Substitutions in an antibody Fv designed against TrbM

The target, TrbM protein from Gammaproteobacteria (possibly a single domain): MKKTLLSTAFLCITASVSVPAQADNACKVVICLFGKMTGTSGGAGCHSAEKQFFSLNAFKKREHFNPAKTFALRQAFLGECIEADPATVSQVLSQFGRIRG

The starting Fv, with VH and VL each numbered sequentially: VH: DVQLQESGPSLVKPSQTLSLTCSVTGDRLKFSLYSWIRKFPGNRLEYMGYVLLDDFLNYNPSLKSRISITRDTSKNQYYLDLNSVTTEDTATYYCANMFKHYWGQGTLVTVSA VL: DIVLTQSPATLSVTPGNSVSLSCRASQSVRRSLHWYQQKSHESPRLLIKYASTRASGIPSRFRGRGRGTRFRLSINSVETEDFGMYFCQQSRNAPITFGGGTKLEIK

This is the structural model for those sequences.
């Protein structure tokens, strides 16, 4: 008799809710990923921003990676940068939004 | 409204350093990506380089030995220095935000003896 | 460097007619191809971003299409204010590069 229950739905949206730092942080991530999308390294200054973005991962039950929910988490995060062009954010998400970090 | 405005000399002698300033209003340098672009006689546009939020720089490889781009976020300005200029550096110089697609009006710099 | 080749170099048109401008990339830029207009004594103005998205305030007579290595800008029913230079620009690979331009002039 085996009652193994896999629970998932781990959200890493523990993002600091400190408004000014969070907005600055999201815009830094958008800019760094724009640079990455163009095939350039953002250097050390973009390392933490990329790491933060790719740390946003969502999982299904039984801890299977969920690309669709991962995309939604990352979309919500990048959307905090109100100054960013939505078309650019969409292109960044198209390339990086579903990749397990 | 975002405005970008170039300022600096319109005439520079060969072998000198070309120095330009871009003044930005209506946007903060800290949260965007700003670049220098030039247009040669004959309408060829050349991307020169940019500066990022954390002062990380990306230069066109063709210029990397001669170019320096710096910024002063307290003045909301960024700068171009191009060393050892020749007459082939004669162009209209633009500051631009290639991320948000804003351009300055441009400034013609002539390199002549 | 990714080379962008624009054709034709010059396009003469009577206002009211429609035109199509070509931009060809030396390697795939996916959809990271943008179109600018530059009139005499003005700075470049963004028309189309990411192949087909019109920038804010750009009239619907401007339309972009393409992906990969082949892109076109169409101007339906050209108006007198449309004359000037047109440039394509790619942002897929550093360094950012521009096409050589197409001059749109009155016939």
């Amino acid at each position: 008799m085996k009652k193994t229950l896999l629970s998932t739905a781990f959200l890493c949206i523990t993002a600091s809710v400190s408004v000014p730092a969070q907005a600055d942080n999201a815009c830094k991530v958008v800019i760094c990923l724009f640079g990455k999308m163009t095939g350039t390294s953002g250097g050390a200054g973009c390392h933490s921003a990329e790491k933060q973005f790719f740390s946003l991962n969502a999982f299904k039950k039984r801890e299977h990676f969920n690309p669709a929910k991962t995309f939604a988490l990352r979309q919500a995060f990048l959307g905090e940068c109100i100054e960013a062009d939505p078309a650019t954010v969409s292109q960044v998400l198209s390339q990086f939004g579903r990749i397990r970090g | 409204d975002v405005q970008l405005q170039e300022s600096g000399p319109s005439l520079v002698k060969p072998s000198q350093t070309l120095s330009l300033t871009c003044s930005v209003t209506g946007d903060r340098l800290k949260f965007s990506l700003y670049s220098w672009i030039r247009k040669f006689p004959g309408n060829r546009l050349e991307y020169m380089g940019y500066v990022l939020l954390d002062d990380f720089l990306n230069y066109n490889p063709s210029l990397k030995s001669r170019i320096s781009i710096t910024r002063d976020t307290s003045k909301n300005q960024y700068y171009l220095d191009l060393n050892s200029v020749t007459t082939e550096d004669t162009a209209t110089y633009y500051c631009a935000n290639m991320f948000k697609h804003y351009w300055g009006q441009g400034t013609l710099v002539t390199v002549s003896a | 460097d990714i080379v962008l080749t624009q054709s034709p170099a010059t396009l003469s048109v009577t206002p009211g007619n429609s035109v199509s401008l070509s931009c060809r990339a030396s390697q795939s830029v996916r959809r990271s191809l943008h179109w600018y207009q530059q009139k005499s004594h003005e700075s470049p103005r963004l028309l189309i971003k990411y192949a087909s998205t019109r920038a804010s305030g750009i009239p619907s007579r401007f339309r972009g299409r393409g992906r990969g290595t082949r892109f076109r800008l169409s101007i339906n029913s050209v108006e007198t204010e449309d004359f000037g230079m047109y440039f394509c620009q790619q942002s897929r690979n550093a360094p950012i590069t521009f096409g050589g331009g197409t001059k749109l002039e009155i016939k």

All structures and changes in binding described here were predictions, not measurements.

1. VH F31I+F99L altered two aromatics: F31 in CDR-H1 lay against target D24, and F99 in CDR-H3 against target V30, I31, F34, A84 and T88. Predicted binding was greatly reduced. VH I31 reached D24 and C27, but L99 kept only target I31 and A84. Leucine probably covered this hydrophobic patch less well, although either substitution could have been responsible.

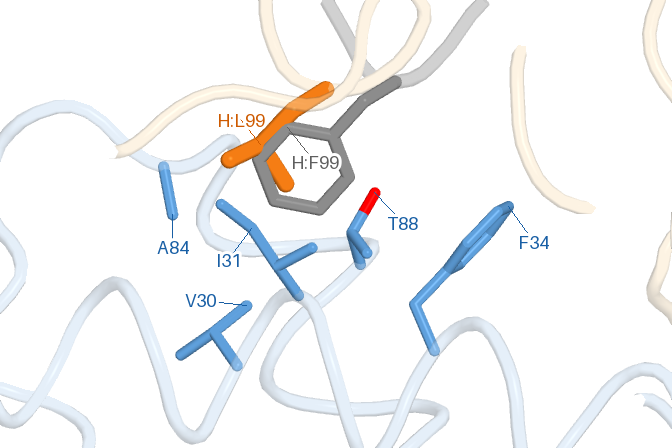
VH F99L beside target V30, I31, F34, A84 and T88, with the old side chain gray, the new one orange and target residues blue. Only one of the repeated predictions is pictured each time, with dashes for its possible hydrogen bonds; some don't hold up in repeat predictions, and the text doesn't count them.

2. In VH F56S+K100R, the original F56 (CDR-H2) grazed target G42, while K100 (CDR-H3) formed a salt bridge with target E83. The mutant scored below the starting design. S56 met target G43, but R100 found no steady partner, suggesting that keeping the charge was not enough to keep the bridge.

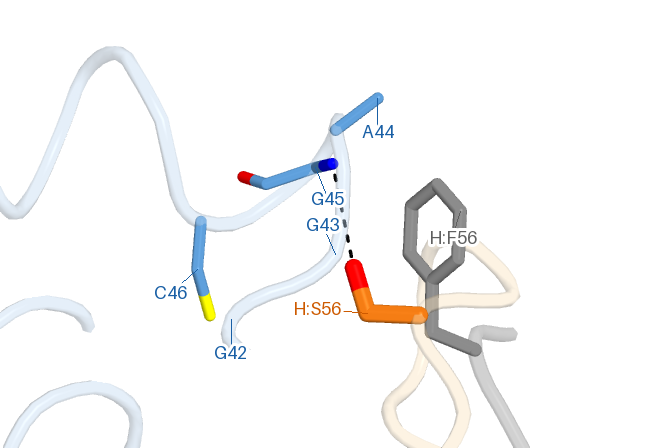
VH F56S near target G42, G43, A44, G45 and C46.

3. VH L53F+VL A94V enlarged a CDR-H2 leucine resting on target K28 and a CDR-L3 alanine hydrogen-bonded, backbone to backbone, with target T38. Predicted binding improved, and this became the working design. F53 spread across target K28, I31, C32, G45 and C46, while V94 kept the backbone bond and added T40. VH K30 gained a salt bridge to target D24, and VH D54 a bond to the G45 backbone. Fuller nonpolar packing plausibly helped, at either site or both.

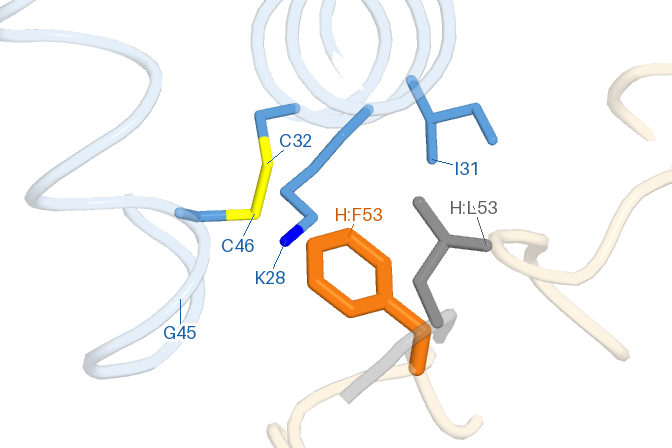
VH L53F among target K28, I31, C32, G45 and C46.

4. VH F31G+S32M changed neighbours in CDR-H1, where F31 now touched target D24 and K28, and S32 brushed target I31. The mutant scored far below the working design and could not be placed reliably on the target. Losing the ring, loosening the loop with glycine or crowding it with methionine might each have contributed.

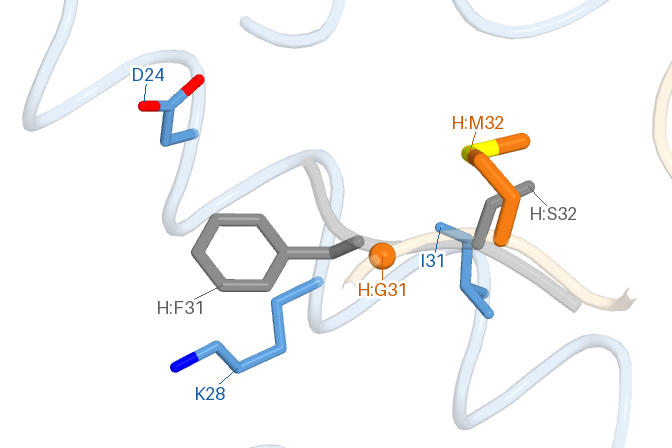
VH F31G+S32M laid onto the earlier pose, with target D24, K28 and I31.

5. VH R28K+K100Y+VL S91L replaced an arginine salt-bridged to target E83, a lysine now only skimming E83, and a CDR-L3 serine in marginal contact with target M37 and T38. Predicted binding was reduced. Y100 lay on target E83 and A84 and bonded to the E83 backbone, and L91 met F34 and T38, but K28 in VH held no steady contact. The lost bridge may have outweighed the added packing.

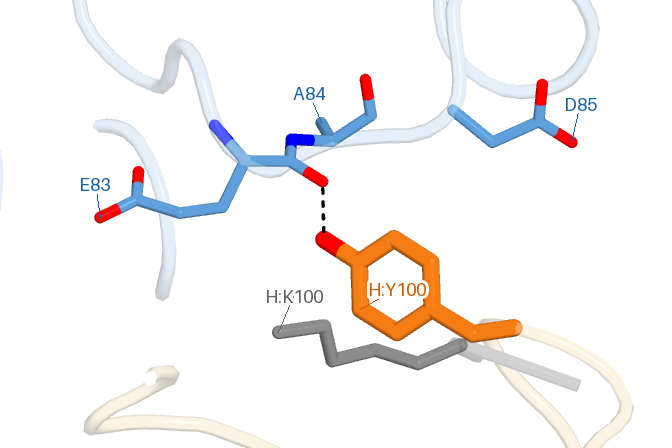
VH K100Y beside target E83, A84 and D85.

6. VH L29I+F31Y involved L29, which rested on target C27, and F31, which rested on target D24 and K28. Predicted binding fell sharply. I29 left the interface, Y31 merely grazed target I31, and the polar links from VH K30 and D54 disappeared. Either the new branching or the added hydroxyl may have displaced CDR-H1.

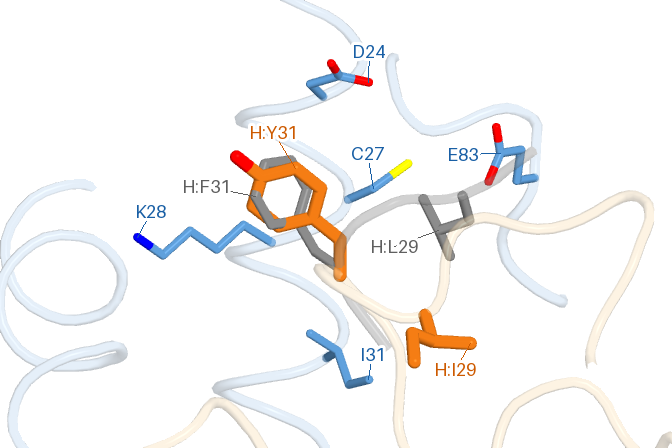
VH L29I+F31Y near target D24, C27, K28, I31 and E83.

7. VH M98N+VL R30Y exchanged two peripheral residues, in faint contact with target F34 and Q95 respectively. The pair scored below the working design. Neither replacement engaged the target steadily, and VH D54 lost its hold on target G45. With packing also gained elsewhere, the contacts gave no clear explanation.

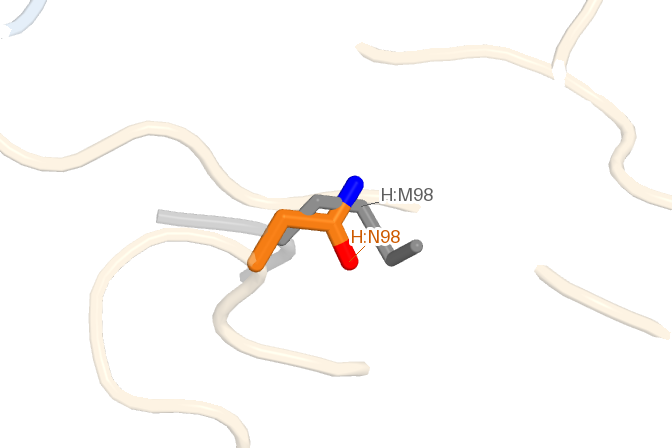
VH M98N, with no target residue close enough to be drawn.

8. VH R28K+F31Y+K100Y combined substitutions at the two basic residues facing target E83 and at the ring on target D24 and K28. Predicted binding was greatly reduced, and no dependable pose emerged. Each substitution had already appeared in a lower-scoring mutant, so the loss could not be assigned to one.

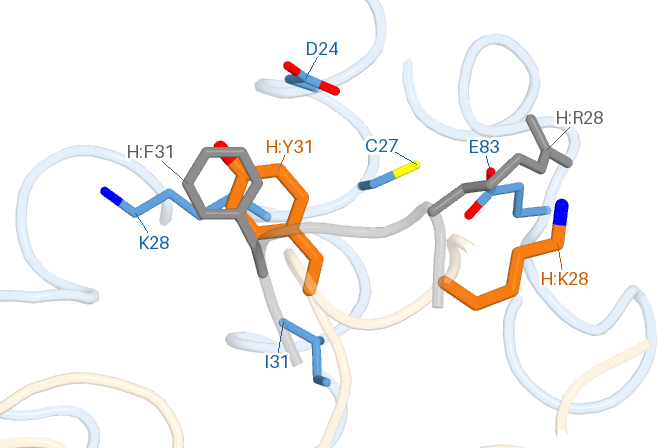
VH R28K+F31Y near target D24, C27, K28, I31 and E83.

9. VL Y50R, alone, replaced a CDR-L2 tyrosine that lay along target A87, T88 and Q91 and hydrogen-bonded to T88. The mutant scored far below the working design, with its position on the target uncertain. A flexible, charged arginine presumably could not reproduce the flat ring and hydroxyl that suited this helix.

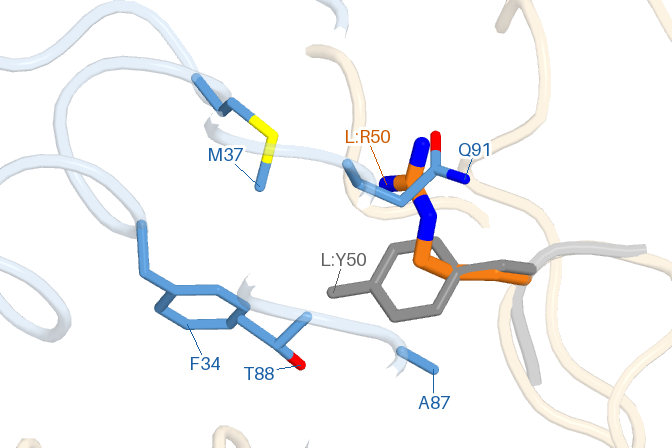
VL Y50R laid onto the earlier pose, with target F34, M37, A87, T88 and Q91.

10. VH F31Y+H101P altered the ring on target D24 and K28 together with a CDR-H3 histidine hydrogen-bonded to target D85. A large drop in predicted binding followed. Y31 made broad contact with target D24, C27, K28 and I31, but P101 made none that held, and VH F53 slipped off I31. Proline could not donate the hydrogen bond and may have distorted the loop, though tyrosine at 31 had also accompanied large losses without it.

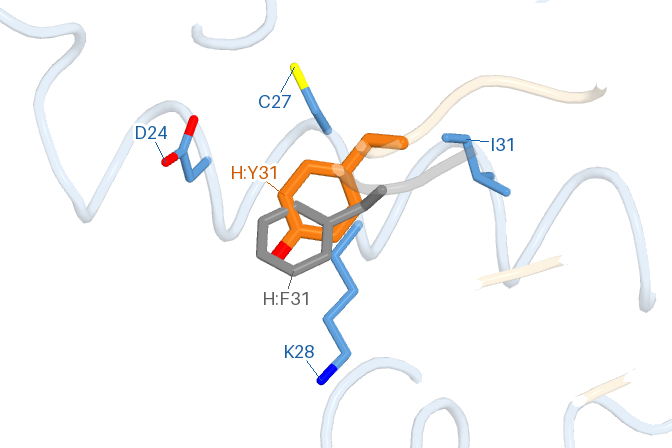
VH F31Y against target D24, C27, K28 and I31.

11. VH F31L+Y50F removed the ring facing target D24 and K28 and a CDR-H2 hydroxyl bonded to target T40. Predicted binding was reduced. L31 retained both partners, but F50 scarcely reached T40, and the bridge from VH K30 to target D24 was lost. The missing polar interactions were a plausible cause.

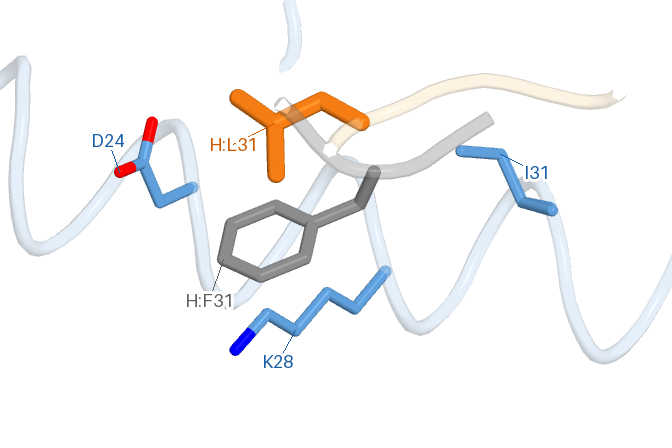
VH F31L beside target D24, K28 and I31.

12. VL S91D put an acid in place of the serine at the fringe of target M37 and T38. It scored above the working design and was carried forward. D91 met target F34, VH L33 and L52 settled onto target I31, and VL R92 bonded to the M37 backbone. Aspartate is no natural partner for a phenyl ring, so the benefit may have come indirectly, through better seating of the loops.

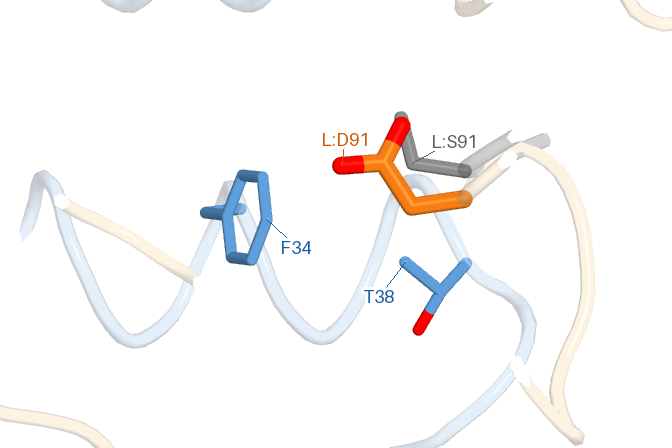
VL S91D near target F34 and T38.

13. VL D91F exchanged that aspartate, lying against target F34, for an aromatic residue. Predicted binding was reduced. F91 touched the same target residue, so contacts alone did not explain the difference. Together with the earlier leucine mutant, this suggested a preference for a compact polar side chain.

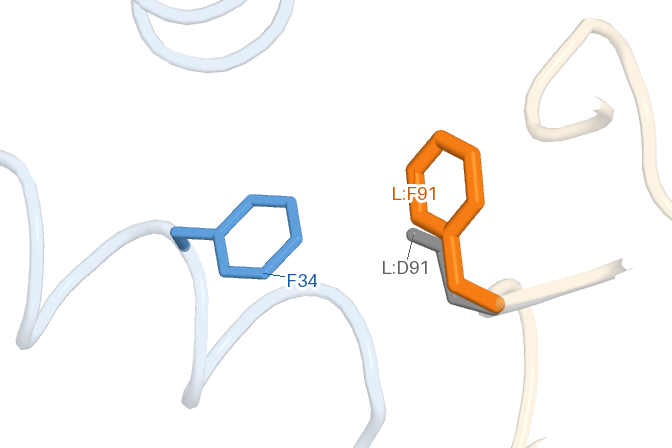
VL D91F beside target F34.

14. VH R28S+F56S shortened an arginine now bridging target D24 and E83, and a phenylalanine lying over target G42 and G43. The result was far below the working design. S28 had no steady partner, S56 kept only G42, and VH K30 also lost its bridge to D24. Weaker pairing with the target's acids was the likeliest reason.

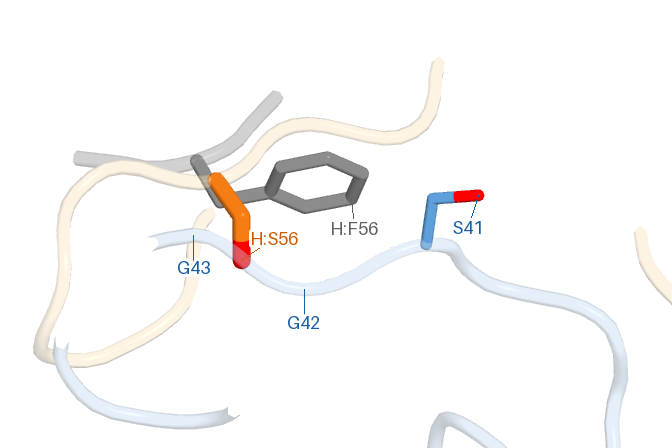
VH F56S near target S41, G42 and G43.

15. VH L57T+VL R92N+I96F changed R92, which bonded to the backbone of target M37, and two residues without steady target contact, in CDR-H2 and CDR-L3. Predicted binding improved, making this the working design. F96 reached target T38, N92 only brushed M37 and T38, and T57 remained out of contact. The new ring may have compensated for the lost bond, but its contribution was not isolated.

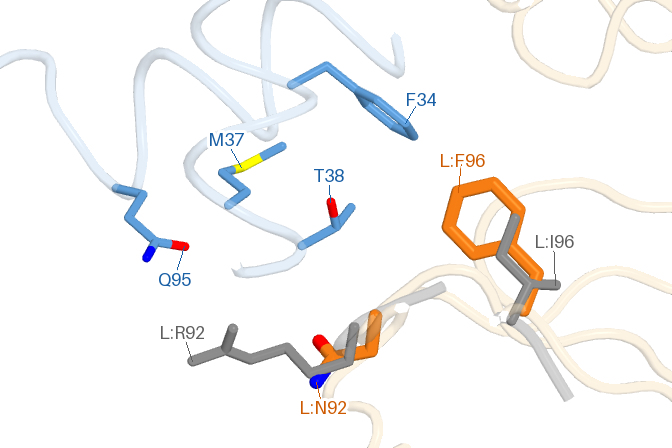
VL R92N+I96F near target F34, M37, T38 and Q95.

16. VH F56S, on its own, removed a ring now covering target S41, G42 and G43. Predicted binding was essentially unchanged, and the working design was retained. S56 touched G42 and bonded to the G43 backbone, apparently trading packing for a polar contact. This pointed to K100R and R28S as the costlier substitutions in the earlier pairs, although the backgrounds differed.

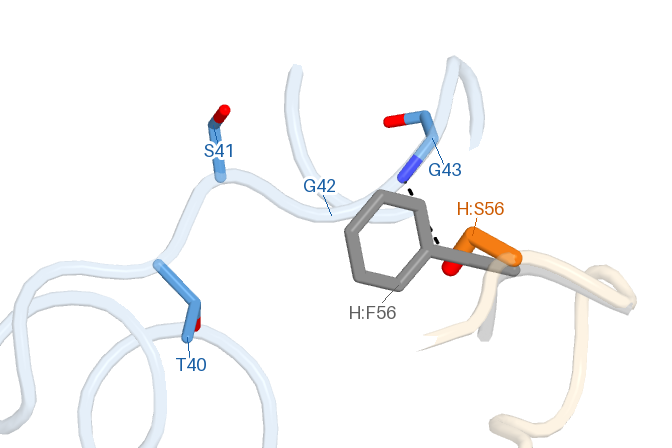
VH F56S beside target T40, S41, G42 and G43.

The best design carried VH L53F+L57T and VL S91D+R92N+A94V+I96F. It scored far above the starting design, with a confidently predicted interface.

Its sequence: VH: DVQLQESGPSLVKPSQTLSLTCSVTGDRLKFSLYSWIRKFPGNRLEYMGYVLFDDFTNYNPSLKSRISITRDTSKNQYYLDLNSVTTEDTATYYCANMFKHYWGQGTLVTVSA VL: DIVLTQSPATLSVTPGNSVSLSCRASQSVRRSLHWYQQKSHESPRLLIKYASTRASGIPSRFRGRGRGTRFRLSINSVETEDFGMYFCQQDNNVPFTFGGGTKLEIK

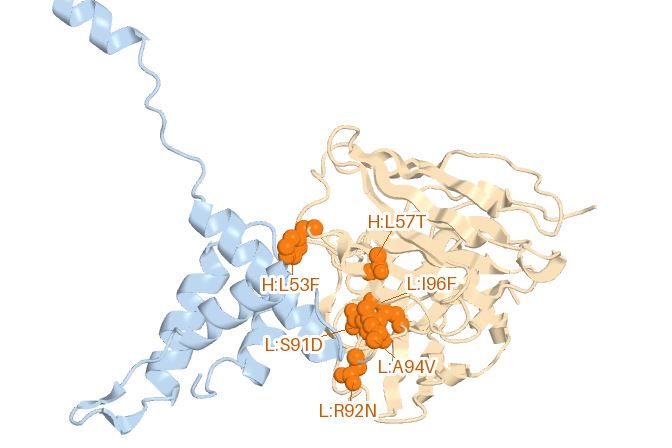
The final complex, with the target pale blue, the Fv pale orange and side chains that differ from the start as orange spheres.

Overall, the predictions favored aromatic cover of the target helix running from D24 to F34, supplied by phenylalanines at VH 31, 53 and 99 and supported by VH L33. On the helix bearing target A87, T88 and Q91, they favored tyrosine at VL 50. Around target F34, T38 and T40, the best combination was aspartate at VL 91, valine at VL 94 and phenylalanine at VL 96. The target's acids were best met by basic residues: VH K30 at D24, VH K100 at E83 and VL K49 at D85. VH 56 accepted either phenylalanine or serine.

The clearest substitutions to avoid, each tested alone, were VL Y50R and D91F. Every mutant that replaced VH R28, F31 or K100 also scored lower, as did those that gave up the hydrogen bonds of VH Y50 or H101. Those substitutions always came with others, so the case for preserving each residue was less direct.